# Nanobody changes against a TCTP domain-containing protein

The target was a TCTP domain-containing protein from Pentapetalae.

Target sequence: MIVYEDIISGDELLSDSYRCDELFNGCLWEVEGKWVVKGGHIEVDIGANPSAEGGEDDEVVGDEEGIKVVDIVDNFRLQEQPAYDKKQFIAWVKRYIKNLTAKLEGHKADEFKKNVEAATKFLMSKLNDLQFFVGESMHDDGATVMAYYKDGATDPTFLYFAHGLKGVKH

Starting nanobody, numbered sequentially along the chain: QVQLQESGGGLVQAGGSLRLSCVASGRLSSSNRMVWFRQAPGKERKFVAAIRRESISYAESVKGRFTISRDNAKNTVHLQMNSLKPEDTAVYYCHSERMYPPLIYWGKGTQVTVSS

Here is the predicted structure of the unmutated complex.
Amino acid sequence: MIVYEDIISGDELLSDSYRCDELFNGCLWEVEGKWVVKGGHIEVDIGANPSAEGGEDDEVVGDEEGIKVVDIVDNFRLQEQPAYDKKQFIAWVKRYIKNLTAKLEGHKADEFKKNVEAATKFLMSKLNDLQFFVGESMHDDGATVMAYYKDGATDPTFLYFAHGLKGVKH
Amino acid sequence: QVQLQESGGGLVQAGGSLRLSCVASGRLSSSNRMVWFRQAPGKERKFVAAIRRESISYAESVKGRFTISRDNAKNTVHLQMNSLKPEDTAVYYCHSERMYPPLIYWGKGTQVTVSS
């Protein structure tokens, strides 16, 4: 299993157990999260109606056998941050690009620089929809993981700056 | 603890309109995602519409006919349903979610029946 760590903070942010699509020549990774049940019945509820846990009577409230969480947020203990307005996001991205470029070498730094403007414009187009997360340590300079819902989706999509991640074999 | 209460369901003829409301009885962040789902008998619960801040989305089957809106001052979300079809018949559920800390609330549902 490969765990993806933030090259700046060392926080664990993702693993290769999640399907990952590349955007902008691999500058962004797009990863589908899922609302999952966390509790004692996860393995035994294969054949049951999934909607029963989400929409019914007393089992929804107090004595529910599990709590729904977003898998990526729960598994990597991501910490939600306040939303950025346009100015704040541009300032963060400029700082992150500078810090990340200083840690990347040669070819990787060139790839990142080549594609990061297009990736940033994409993120800006979704800015009001984005939820922002940092790793467990809440490092000031570390990566920001961004989430939103695609049109019609019931599960969130997560976006990572791929060049900020380092794969570590576990 | 937050409770969600739907209202505005009922029986309507095809081509008619209904307006659903969902009132939250506790404090919700204005950035919580508010969602309408529906469930026809014997079928899975399906997404209808969602609103979070200024972001609105619709299922393809309801685009142009349904409109979601939110009144943050009253902790209320509305679903205006126009040009109703028999296939819109379902229990409509209001849903609120927040990813961190993870909190999910469901309403009890309101029945919508569209007769031909």
């Amino acid at each position: 299993m490969i765990v993806y760590e933030d090259i700046i903070s060392g926080d664990e942010l993702l693993s290769d157990s999640y399907r990952c699509d590349e955007l902008f020549n691999g500058c962004l990774w797009e990863v589908e999260g899922k609302w999952v049940v966390k509790g004692g019945h996860i393995e035994v509820d294969i054949g049951a109606n999934p909607s029963a846990e989400g929409g019914e009577d007393d089992e929804v409230v107090g004595d529910e056998e599990g709590i729904k969480v977003v898998d990526i947020v729960d598994n990597f203990r991501l910490q939600e941050q306040p939303a950025y307005d346009k100015k704040q996001f541009i300032a963060w991205v400029k700082r992150y690009i500078k810090n990340l470029t200083a840690k990347l070498e040669g070819h990787k730094a060139d790839e990142f620089k080549k594609n990061v403007e297009a990736a940033t414009k994409f993120l800006m187009s979704k800015l009001n929809d984005l939820q922002f997360f940092v790793g467990e340590s809440m490092h000031d300079d570390g990566a920001t993981v961004m989430a939103y819902y695609k049109d019609g989706a019931t599960d969130p999509t997560f976006l990572y700056f791929a060049h900020g991640l380092k794969g570590v074999k576990h | 603890q937050v409770q969600l209460q739907e209202s505005g369901g009922g029986l309507v003829q095809a081509g008619g309109s209904l307006r659903l409301s969902c009132v939250a009885s506790g404090r919700l962040s204005s950035s919580n995602r508010m969602v309408w789902f529906r469930q026809a008998p014997g079928k899975e619960r399906k997404f209808v519409a969602a609103i979070r801040r200024e972001s609105i989305s619709y299922a393809e089957s309801v685009k142009g006919r349904f409109t979601i809106s939110r009144d943050n001052a009253k902790n209320t979300v509305h679903l205006q349903m126009n040009s109703l079809k028999p296939e819109d018949t379902a229990v409509y559920y209001c849903h609120s979610e927040r990813m961190y800390p993870p909190l999910i609330y469901w309403g009890k549902g309101t029945q919508v029946t569209v007769s031909s």

All structures and binding effects here were computed, not measured.

## 1. Position 102

Changing P to L at position 102 seemed to leave predicted affinity far lower. This CDR3 proline had packed against target V69, and the mutant could not be placed reliably. The rigid ring may have held the loop in shape.

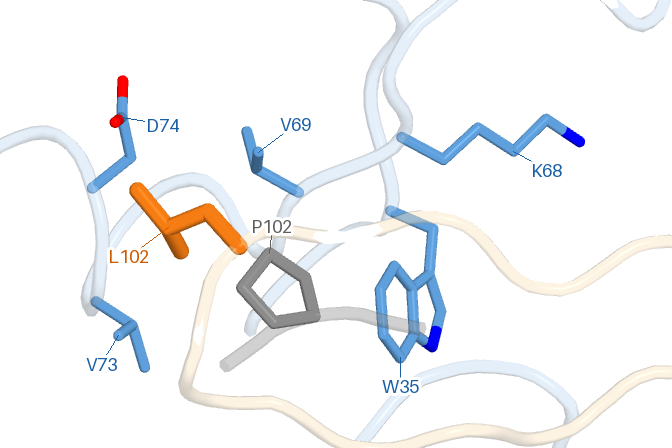
P to L at binder position 102 near target W35, K68 and V69, with the old side chain gray, the new orange and target residues blue. Only one of the repeated predictions is pictured each time, with dashes for its possible hydrogen bonds; the description keeps to bonds found in a majority of the models.

## 2. Positions 33, 57 and 99

The binder with R to S at position 33, S to A at 57 and M to F at 99 was predicted to underperform the running best. R33 in CDR1 had rested on target Y149 and hydrogen-bonded to the A153 backbone, while S57 in CDR2 only grazed the target. M99 in CDR3 had nestled among target W35, V70, Q131, F133 and P156. No dependable pose emerged, and no single change could be blamed.

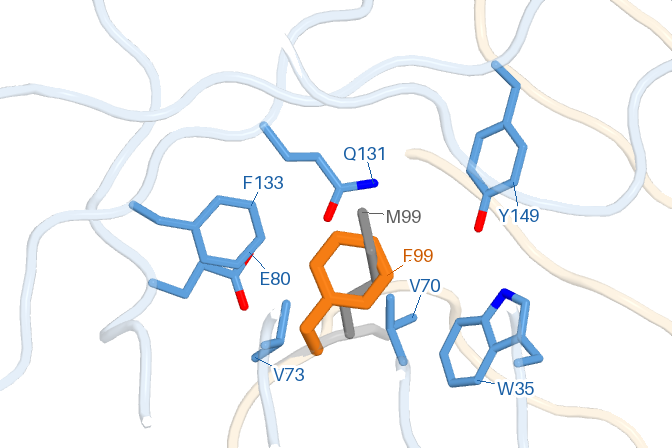
M to F at binder position 99, with target W35, V70, Q131 and F133.

## 3. Position 97

In our computational screen, E to D at position 97 was predicted to strengthen binding greatly. This CDR3 residue still packed on target W35 and hydrogen-bonded to Y149. The pose shifted, and binder M99 traded target W35 for A147 and Y149. The shorter side chain may have let the loop settle better. This mutant became the running best.

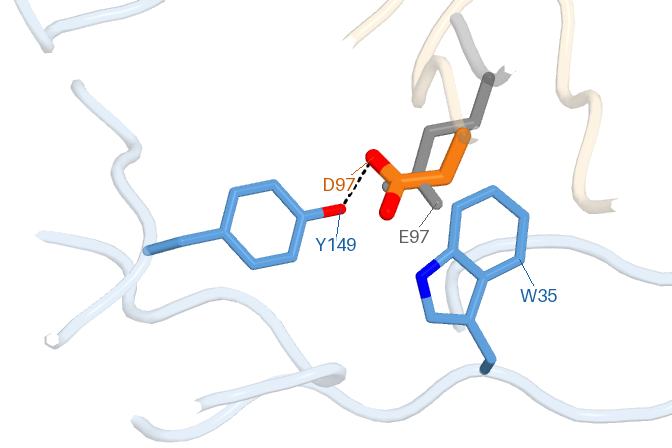
E to D at binder position 97, with target W35 and Y149.

## 4. Position 100

Y to R at position 100 was annotated as a far worse binder in the model. The CDR3 tyrosine had packed on target Q79 and E80 and hydrogen-bonded to Q79. In a shifted pose, arginine made only a hydrogen bond to the target's L78 backbone, suggesting that lost packing mattered.

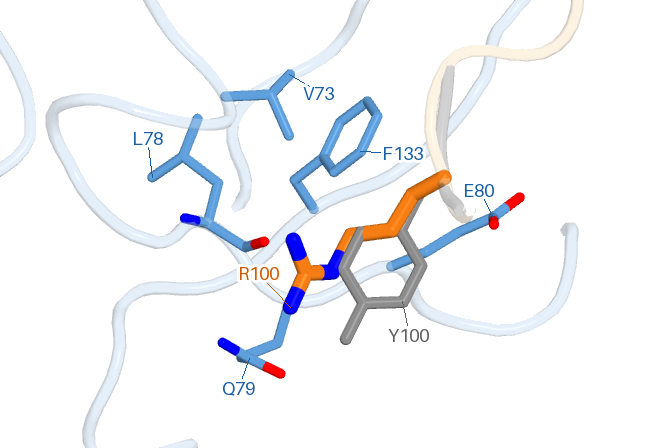
Y to R at binder position 100, with target L78, Q79 and E80.

## 5. Position 52

According to the prediction, R to K at position 52 made the binder much worse at holding the target. In the running best, this CDR2 arginine packed on target Q131 and formed a salt bridge with E80. Lysine kept the packing and hydrogen-bonded to Q131, but lost the bridge. The pose moved, and binder M99 left target Y149. Positive charge alone was apparently insufficient.

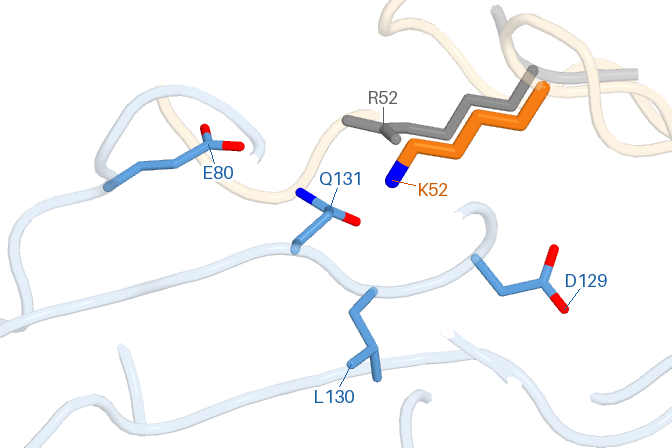
R to K at binder position 52, with target E80 and Q131.

## 6. Position 100

Changing Y to V at position 100 appeared to raise predicted affinity. Valine gave up target Q79 but kept the packing on E80 that arginine had lost. The pose shifted, and binder M99 lost target A147. Contacts alone did not explain the gain, though a compact side chain may have suited the loop. V100 was carried forward.

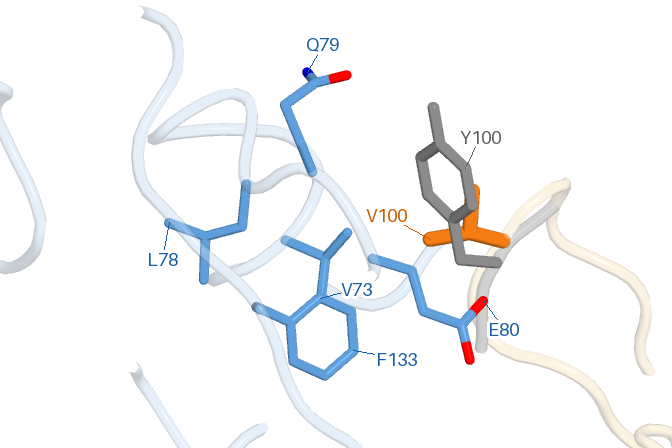
Y to V at binder position 100, with target Q79 and E80.

## 7. Positions 97, 102 and 103

The mutant with D to E at position 97, P to G at 102 and L to R at 103 was predicted to fall far behind the running best. E97 kept the hydrogen bond to target Y149. G102 lost proline's packing on target W35 and V69, and R103 only brushed the surface. The pose shifted, with binder R33 losing its bond to target A153 and M99 exchanging Q131 for W35. Glycine may have loosened CDR3, but its effect was not isolated.

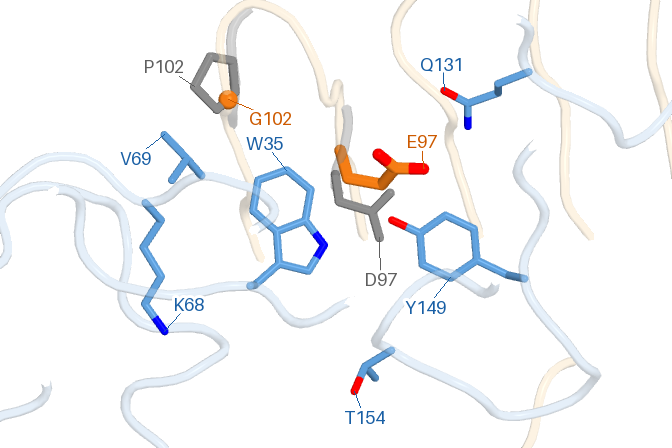
D to E at binder position 97 and P to G at 102, with target W35, V69 and Y149.

## 8. Positions 55, 97 and 105

Together, S to P at position 55, D to E at 97 and Y to F at 105 were predicted to weaken binding sharply. Proline removed a CDR2 hydrogen bond to target D129, E97 packed on Y149 instead of W35, and F105 hardly reached the target. Binder R33 lost its bond to target A153. New salt bridges from binder R33 and R52 to target D129 apparently did not compensate.

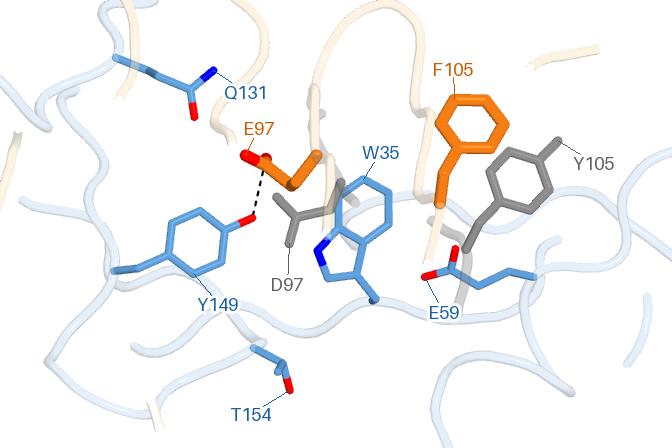
D to E at binder position 97 and Y to F at 105, with target W35, E59 and Y149.

## 9. Position 97

For D to V at position 97, the computed verdict was a probably neutral change. Valine replaced the hydrogen bond to target Y149 with packing on both W35 and Y149, and binder R33 lost its bond to target A153. Nonpolar contact with the aromatic rings may have offset these losses. The running best kept D97.

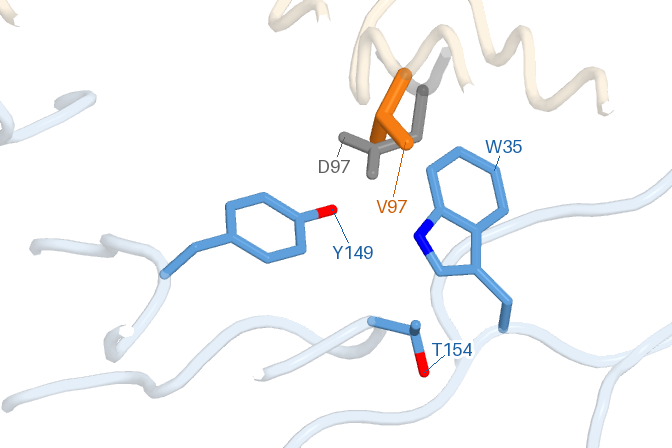
D to V at binder position 97, with target W35 and Y149.

## 10. Positions 57, 97 and 103

According to the prediction, S to R at position 57, D to V at 97 and L to E at 103 together improved the binder's hold. Where serine had merely grazed target D151, R57 packed against it and formed salt bridges with D129 and D151. V97 behaved as before, and E103, like leucine, scarcely met target W35. Binder F37 gained target G152, while R33 again lost its backbone bond. Since V97 alone had been neutral, the bridges were a plausible but unisolated cause. All three changes were carried forward.

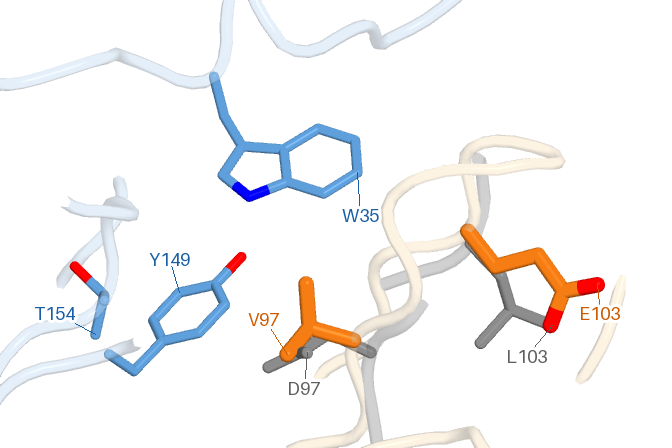
D to V at binder position 97 and L to E at 103, with target W35 and Y149.

## 11. Position 98

Changing R to K at position 98 seemed to leave predicted affinity about where it was. Both side chains made only glancing contact with target W35, so this CDR3 position probably contributed little directly. R98 stayed.

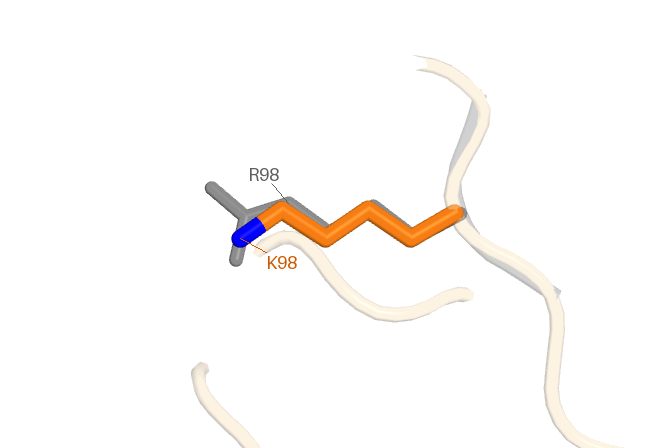
R to K at binder position 98, with no target residue close enough to draw.

## 12. Position 57

The binder with R to V at position 57 was predicted to trail the running best. Short, uncharged valine lost the salt bridges to target D129 and D151, supporting a role for arginine between these acids. Binder F37 also lost target G152, although S55 gained packing on N128.

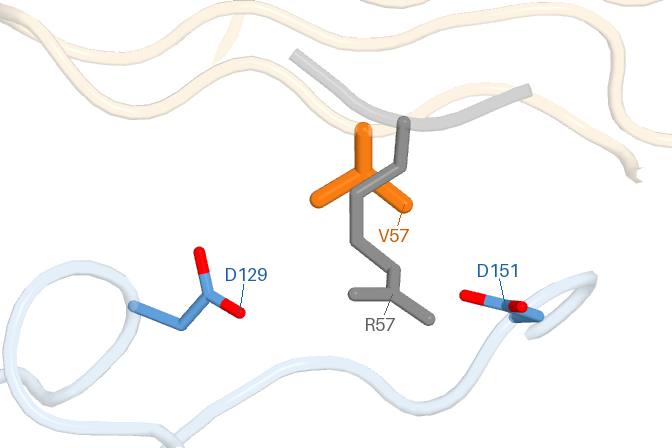
R to V at binder position 57, with target D129 and D151.

## 13. Position 33

In our screen, R to Y at position 33 was predicted to weaken binding greatly. Both residues packed on target Y149, and binder S55 gained target N128, so the contacts did not explain the drop. Losing a positive charge against an acidic target may have contributed.

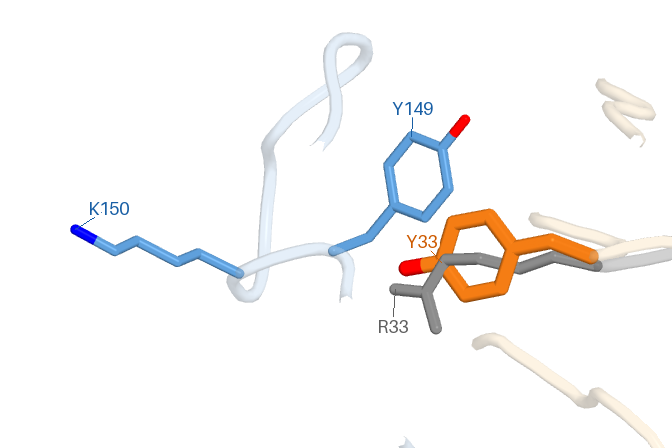
R to Y at binder position 33, with target Y149 and K150.

## 14. Position 97

V to I at position 97 was annotated as a probably worse binder in the model. Packing on target W35 and Y149 persisted. As with glutamate against aspartate, the longer side chain fared worse, hinting at limited room.

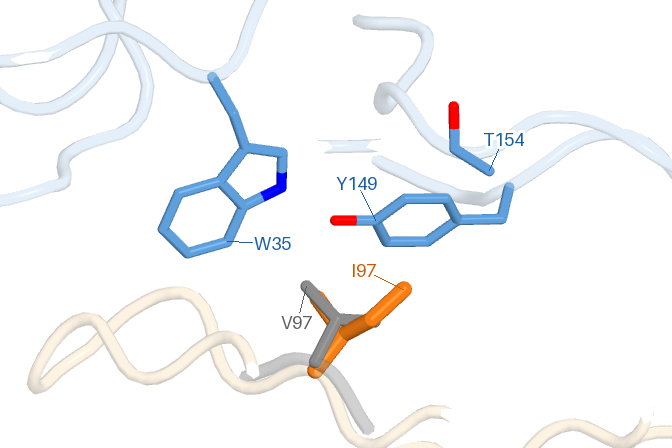
V to I at binder position 97, with target W35 and Y149.

## 15. Positions 57, 97 and 102

According to the prediction, R to K at position 57, V to I at 97 and P to Y at 102 greatly loosened the binder's hold. K57 bridged only to target D129, losing D151, and I97 had already been unfavorable alone. Y102 added packing on target V70 and V73 and a hydrogen bond to the D74 backbone. Binder M99 gained target W35, while R52 lost Q131. The extra contacts did not rescue the combination.

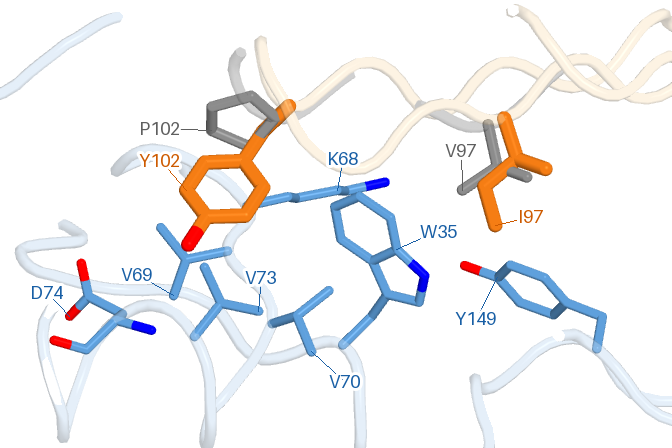
P to Y at binder position 102 and V to I at 97, with target W35, V69, V73 and Y149.

## The overall best

Mutant 10 was the overall best, predicted to bind far better than the start through a confidently modelled interface. It carried S to R at position 57, E to V at 97, Y to V at 100 and L to E at 103.

Final sequence: QVQLQESGGGLVQAGGSLRLSCVASGRLSSSNRMVWFRQAPGKERKFVAAIRRESIRYAESVKGRFTISRDNAKNTVHLQMNSLKPEDTAVYYCHSVRMVPPEIYWGKGTQVTVSS

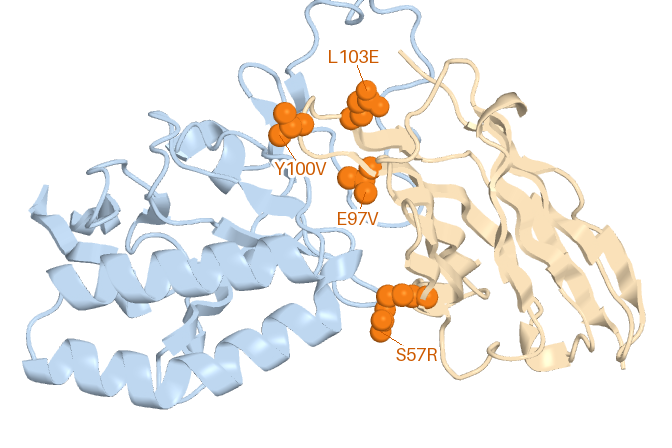
The final complex, with the target pale blue, the binder pale orange and side chains differing from the start as orange spheres.

## What this target wants

The predictions favored a compact, largely nonpolar CDR3: short V or D at position 97 against target W35 and Y149, V100 against E80, and P102 against W35 and V69. Binder M99, on target V70, Q131, F133 and P156, was never changed alone. Binder I104 and framework F37, R45, F47 and W106 added packing but went untested.

Elsewhere, the predictions favored arginine at binder position 57 between target D129 and D151, at 52 on Q131, and at 33 on Y149, with S55 hydrogen-bonding to D129. They argued against longer side chains at 97, arginine at 100, lysine at 52, tyrosine at 33, valine at 57 and replacing the proline at 102.